# Reading a nanobody interface through its substitutions

The target was SH3 domain-binding glutamic acid-rich-like protein 3 from Clupeocephala, possibly a single domain of it: MRKGTARSDNIQPVSTPKLFAVSDLRKTPKKVKSQQAEVMRILESKSIKYELIDISVGGAVRDEMRSKSGNPTAIPPQIFNEDQYCGNYDMFSEAVEADTVEQFLKIA

The starting binder was a 114-residue nanobody: QVQLQESGGGLVQAGGSLRLSCAASGSNSPILTMGWYRQAPGKQREFVAISSDDGIRYAGSVKGRFTISRDNAKNTVYLQMNSLEPEDTAVYYCNVLIGLISYWGQGTQVTVSA

Predicted starting complex, target first:
Amino acid sequence: MRKGTARSDNIQPVSTPKLFAVSDLRKTPKKVKSQQAEVMRILESKSIKYELIDISVGGAVRDEMRSKSGNPTAIPPQIFNEDQYCGNYDMFSEAVEADTVEQFLKIA
Amino acid sequence: QVQLQESGGGLVQAGGSLRLSCAASGSNSPILTMGWYRQAPGKQREFVAISSDDGIRYAGSVKGRFTISRDNAKNTVYLQMNSLEPEDTAVYYCNVLIGLISYWGQGTQVTVSA
């Protein structure tokens, strides 16, 4: 787990991207499993801090994810920075190919 | 502004119990989840327990020994820790999700002596 809290001195806080995913893999479709695992792998290989938000803990979290993404049927993985939508797996994958992941995550 | 007040930590002998509390204030939006994480010296912060309006989950290492509960009227989450062992020694952090924004407490030390 990663956090976006900066030190308390004169350094501005750094926001931390949030990855909305499902941790209960027993009932998770293969596509969702592979996509969320790929996002995690790439973020970790680039040493990018992120927070994992498990939507399987309750419907309210899933509903908020869907509402804020603007897609009432959105499926994980979904990526946000604070309350700003960054994108889904396809958009993340495009950012990886374009080498613009930090811009996609709104951390650069 | 959202503030989290953690309490209940301390020093306890192995086999003992502690109860942690975390009260959230300053939010005009519903709290979607409340939970606990811990960080032992030299280790990464790890998940302990989380509560939402329709579910509770525990890390495997604490299941059966720890119980999370939530008082929605007070916006407070509790962690009852029983059968404590030295490996439970860590700083325990309260975490709340309000909208899509994650808030963290300052942490409370739990020390379990042999």
């Amino acid at each position: 787990m990663r956090k976006g809290t900066a030190r308390s001195d004169n350094i501005q806080p750094v926001s931390t991207p949030k990855l909305f995913a499902v941790s209960d893999l027993r009932k998770t479709p293969k596509k969702v499993k592979s996509q969320q695992a790929e996002v995690m792998r790439i973020l970790e290989s680039k040493s990018i801090k992120y927070e994992l938000i498990d939507i399987s803990v309750g419907g309210a979290v899933r509903d908020e994810m869907r509402s804020k993404s603007g897609n009432p049927t959105a499926i994980p993985p979904q990526i946000f920075n604070e309350d700003q939508y960054c994108g889904n797996y396809d958009m993340f994958s495009e950012a990886v190919e374009a080498d613009t992941v930090e811009q996609f995550l709104k951390i650069a | 502004q959202v503030q989290l007040q953690e309490s209940g930590g301390g020093l306890v002998q192995a086999g003992g119990s502690l109860r942690l509390s975390c009260a959230a204030s300053g939010s005009n939006s519903p709290i979607l989840t409340m939970g606990w994480y811990r960080q032992a010296p030299g280790k990464q912060r790890e998940f302990v327990a989380i509560s939402s309006d329709d579910g509770i989950r525990y890390a495997g290492s604490v299941k059966g020994r720890f119980t999370i509960s939530r008082d929605n009227a007070k916006n407070t989450v509790y962690l009852q820790m029983n059968s404590l062992e030295p490996e439970d020694t860590a700083v325990y952090y309260c975490n709340v999700l309000i909208g899509l924004i994650s808030y963290w407490g300052q942490g409370t030390q739990v020390t379990v002596s042999a």

Residues are numbered sequentially along each chain, not by an antibody scheme. Every structure and binding verdict here came from computation, not experiment.

The site on the target spanned a loop (S56 to G58), the following helix (G59 to K68), strand residues K18, F20, E51, I53 and F80, and an acidic loop bearing E82 and D83. The binder's CDR2 met the first loop, CDR1 the helix, and CDR3 both helix and strands. Each step modified the parent sequence, meaning the best design so far.

## CDR1 and CDR2 beside the helix

Step 1 combined L32F and D54G. Binder L32 had rested against target V61 and E64, while binder D54 touched target G58 and hydrogen-bonded to the G59 backbone. The result was predicted to be a far looser binder than the parent sequence. No reliable pose emerged, so contacts could not explain the loss.

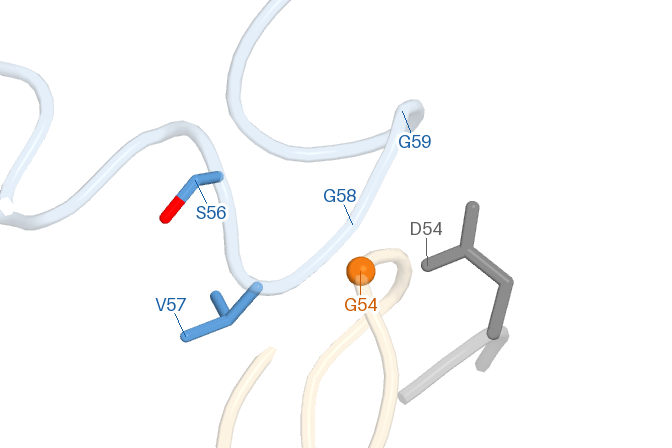
D54G overlaid on the parent's pose near target S56 to G59, with the old side chain gray, the new orange and target residues blue. These views use one predicted model apiece and draw its polar contacts as dashes; a bond that most other predictions lack is treated as absent in the text.

Step 2 made S52G, removing a serine that hydrogen-bonded to the backbone of target V57. Versus the parent sequence, it was predicted to bind better, and it was kept. Glycine only grazed V57, but binder D53 gained backbone bonds to target V57 and G59, taking over the latter from binder D54. The added flexibility may have let CDR2 settle differently.

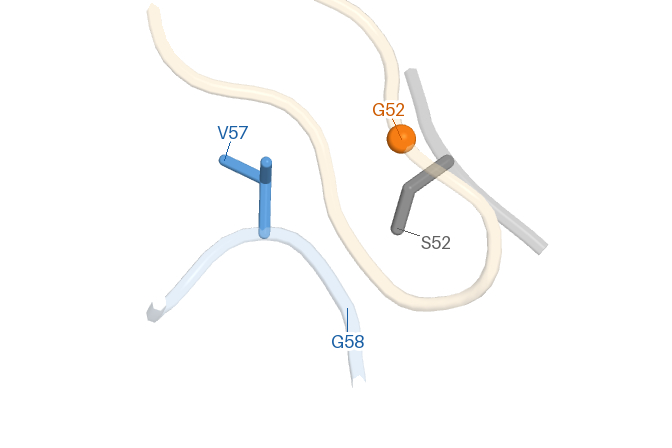
S52G beside target V57 and G58.

## The V57 loop and the aromatic patch

Step 3 introduced I50L, D54E and L100F. Binder I50 had brushed target V57, binder D54 shared a backbone bond with it, and L100 lay against target F20, E64, K68, F80 and D83. The computed outcome was negative for binding. The pose shifted: binder E54 gained a salt bridge to target R62, and F100 a backbone bond to target K18, but contacts with target A60 and E82 were lost. The gains apparently did not repay the rearrangement.

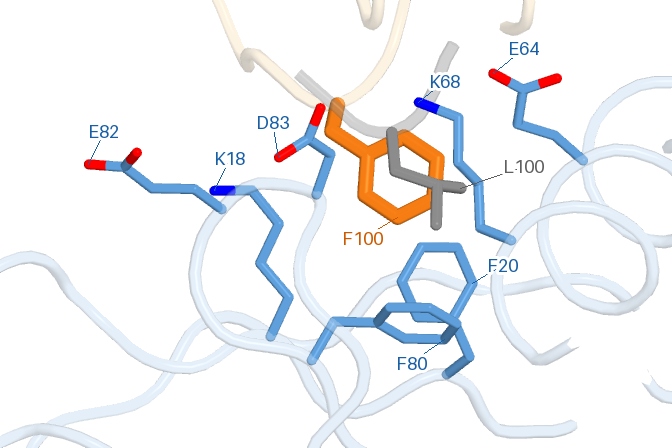
L100F among target K18, F20, K68 and F80.

Step 4 paired L32P, at the leucine against target V61 and E64, with G52I, at the glycine skimming target V57. In the model, the pair seemed to diminish affinity sharply. The binder could not be placed with confidence; a distorted CDR1 or a crowded CDR2 could have been responsible.

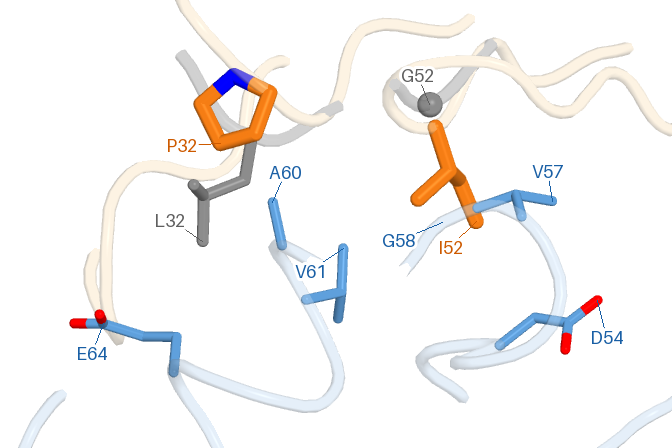
L32P and G52I overlaid on the parent's pose near target V57, V61 and E64.

Step 5 tried I101L, where the isoleucine leaned on target E82. Think of it as a roughly neutral substitution for predicted binding; it was not kept. The pose moved, yet leucine touched the same glutamate, and presumably neither hydrocarbon offered that acid much.

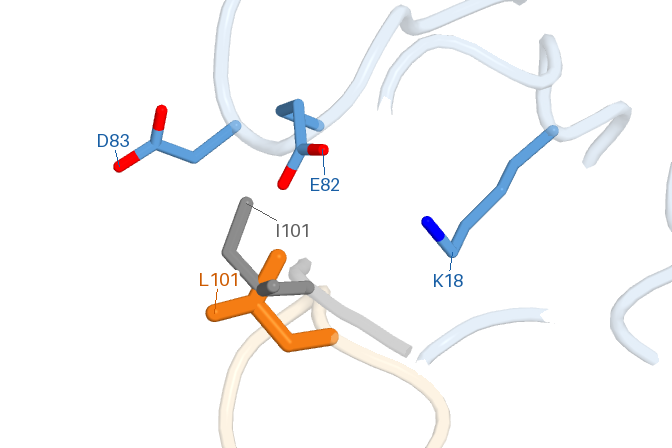
I101L near target K18, E82 and D83.

Step 6 made T33V and G52T. Both old residues had lightly touched target V57, and T33 also target V61. This pair gave a much looser binder in the prediction, with no dependable pose. A branched residue at binder position 52 may have crowded the loop, although T33V was not tested separately.

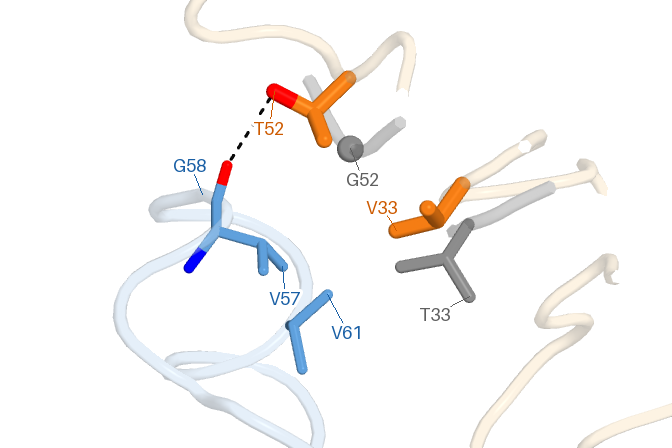
G52T and T33V near target V57, G58 and V61.

## CDR3, the acidic loop and the helix

Step 7 combined G99S, L100V and I101R. Binder G99 had scarcely reached target E64, L100 covered the patch around target F20 and F80, and I101 met target E82. Versus the parent sequence, the variant was predicted to bind better, and all three substitutions were carried forward.

Binder S99 now hydrogen-bonded to target E64, V100 retained target F20, K68 and F80, and R101 formed salt bridges with target E82 and D83. Binder S102 and W104 also settled against target K18 and E51, respectively. Giving acidic side chains polar and positive partners probably helped, though no single substitution could take the credit.

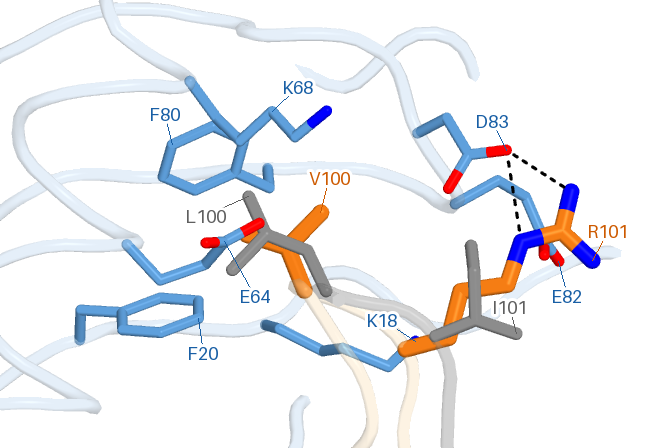
L100V and I101R near target F20, F80, E82 and D83.

Step 8, L32A, shortened the leucine spanning target V61 and E64. Computed against the parent sequence, it was strongly negative for binding. Alanine reached only V61, binder D53 lost its backbone bond to target V57, and R101 no longer nestled against target D83. Leucine's reach probably steadied the wider interface.

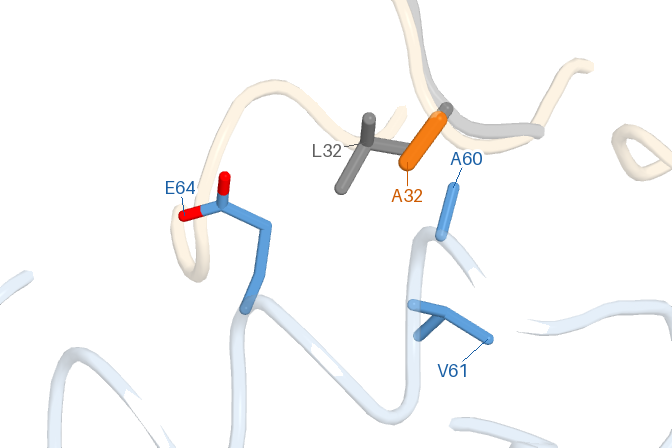
L32A facing target A60, V61 and E64.

Step 9 made S99P and S102A, replacing serines that hydrogen-bonded to target E64 and E51, respectively; S102 also touched target K18. Together they seemed to diminish predicted affinity greatly. No convincing pose was found. Losing two hydroxyls, or constraining CDR3 with proline, were plausible causes.

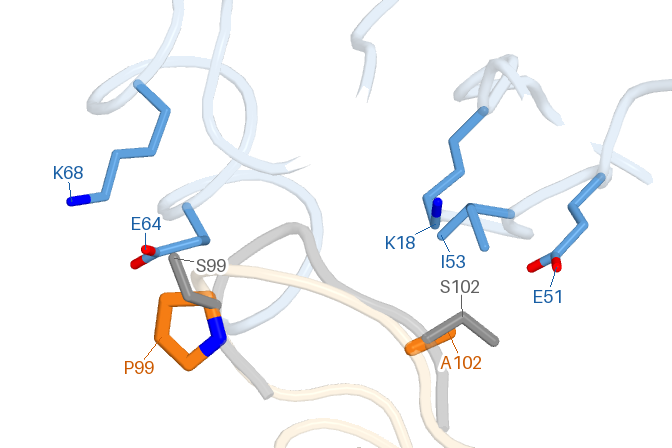
S102A and S99P overlaid on the parent's pose near target K18, E51 and E64.

## CDR2 along the backbone, CDR3 across the site

Step 10 tested G52D, at the glycine in faint contact with target V57. Think of it as a large downgrade to modelled binding. It yielded no trustworthy pose, and since the substitution stood alone, aspartate's size or charge probably fitted poorly here.

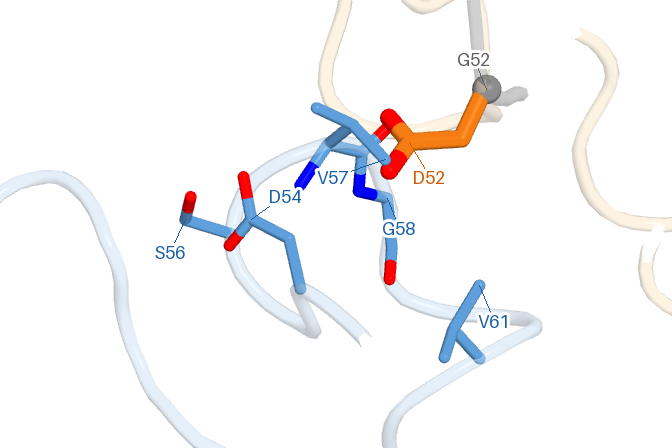
G52D overlaid on the parent's pose near target D54, V57 and G58.

Step 11 joined D53E with the reversion V100L. Binder D53 had bonded to the backbone of target V57, G59 and A60, while V100 sat on target F20, K68 and F80. The resulting binder was expected to be far looser than the parent sequence. Binder E53 lost its contacts with target G58 and G59, which binder D54 picked up, and L100 regained target E64. Glutamate may have been too long for the start of the helix, but its effect was not isolated.

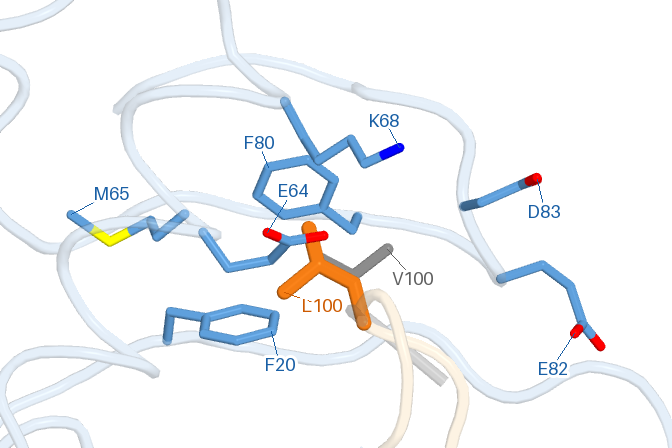
V100L among target F20, E64, K68 and F80.

Step 12 made G52S and I56P. Binder G52 had only grazed target V57, and binder I56 had no lasting target contact. Versus the parent sequence, the pair was predicted to bind better, and both were kept.

The restored serine touched target V57 and bonded to its backbone, while binder R57 gained a bond to the target S56 backbone. Binder residues 53 to 55 gave up their backbone bonds to V57. Proline made no steady contact, but since removing this serine had helped earlier, P56 may have shaped CDR2 so that serine now fitted.

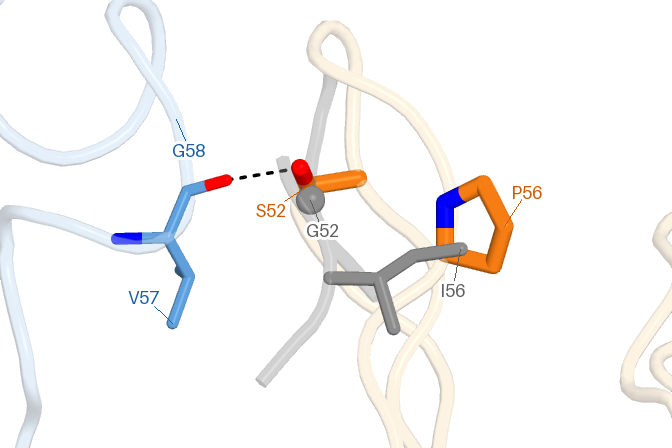
G52S and I56P near target V57 and G58.

Step 13 combined D53P and R101Y. Binder D53 had bonded to the backbone of target G59 and A60, and R101 bridged target E82 and D83. The computed outcome was heavily negative for binding. Proline merely touched A60, tyrosine hydrogen-bonded to D83 without salt bridges, and binder S52 let go of target V57. Losing either charged side chain could have been costly.

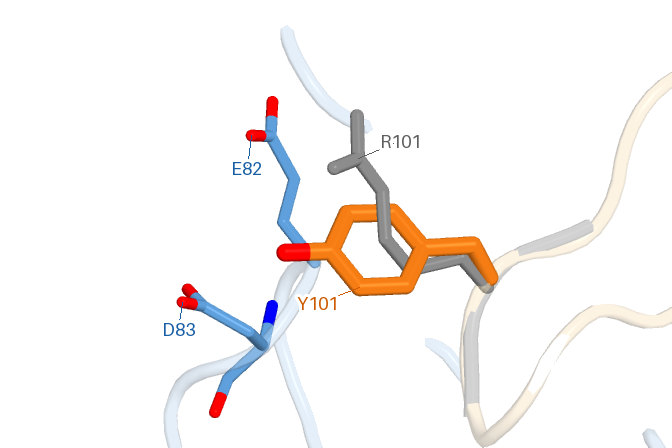
R101Y beside target E82 and D83.

Step 14 introduced S52R and S99L, at serines bonded to the target V57 backbone and target E64, respectively. The pair seemed to diminish modelled affinity severely. No pose was reliable, but both substitutions traded a small hydroxyl for bulk, which may not have fitted.

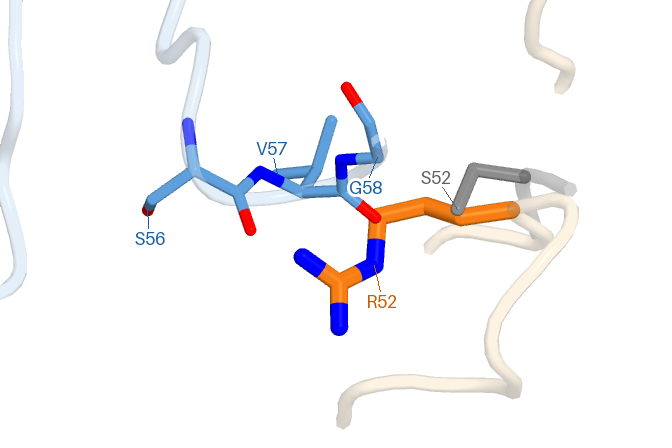
S52R overlaid on the parent's pose near target S56, V57 and G58.

## The helix face and the strands

Step 15 applied L32F alone to the leucine resting on target V61 and E64. Think of it as a major downgrade to predicted binding, with no credible placement on the target. As alanine had also fared badly, the position appeared to need leucine's size and shape, beyond simple hydrophobicity.

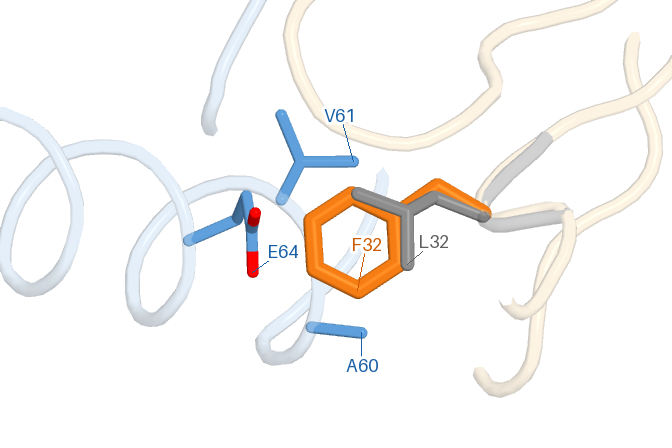
L32F overlaid on the parent's pose near target A60, V61 and E64.

Step 16 made S102Q, where serine touched target K18 and hydrogen-bonded to target E51. The result was a predicted looser binder than the parent sequence. Glutamine kept the E51 bond but lay against target I53 instead of K18, and binder S52 lost its packing against target V57. The longer side chain probably made the same bond with less favorable geometry.

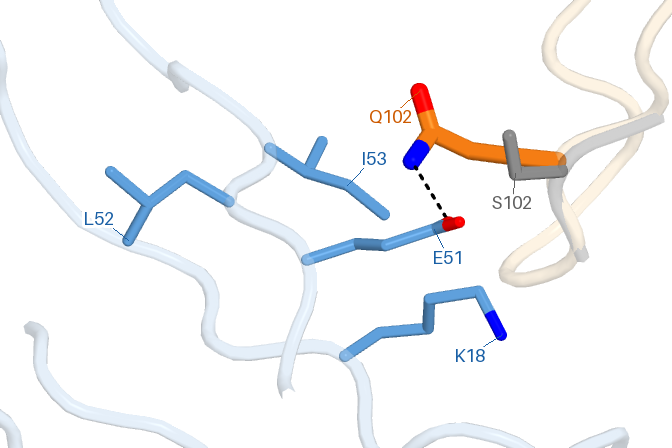
S102Q near target K18, E51 and I53.

## The whole interface

The best design came from step 12 and differed from the start by I56P, G99S, L100V and I101R: QVQLQESGGGLVQAGGSLRLSCAASGSNSPILTMGWYRQAPGKQREFVAISSDDGPRYAGSVKGRFTISRDNAKNTVYLQMNSLEPEDTAVYYCNVLISVRSYWGQGTQVTVSA

It was predicted to bind far better than the starting nanobody, with moderate confidence in the modelled interface.

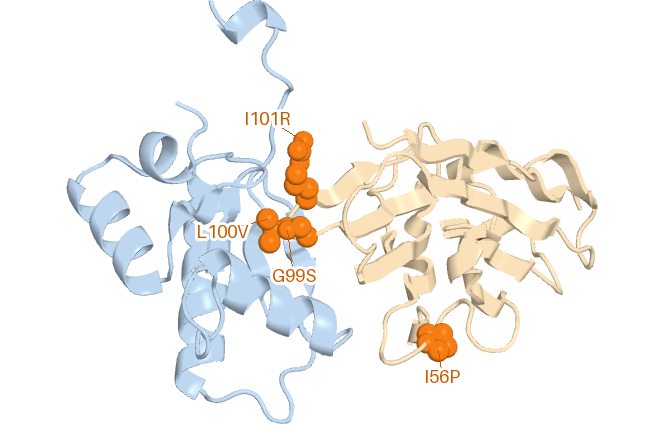
The final complex, with the target pale blue, the binder pale orange and side chains that differ from the start as orange spheres.

Against the target helix, the predictions favored leucine at binder position 32. In CDR2 they favored aspartate at 53, bonded to the backbone of target G59 and A60, and a small residue at 52: glycine, or serine when accompanied by P56. In CDR3 they favored a combination of serines at 99 and 102 facing target E64 and E51, a compact hydrophobic residue at 100 on target F20 and F80, and arginine at 101 for target E82 and D83.

They disfavored shrinking or enlarging binder L32, lengthening S102, and every variant with something larger than serine at 52. Variants that replaced binder D53, S99 or R101 also fared poorly, though each carried a second substitution.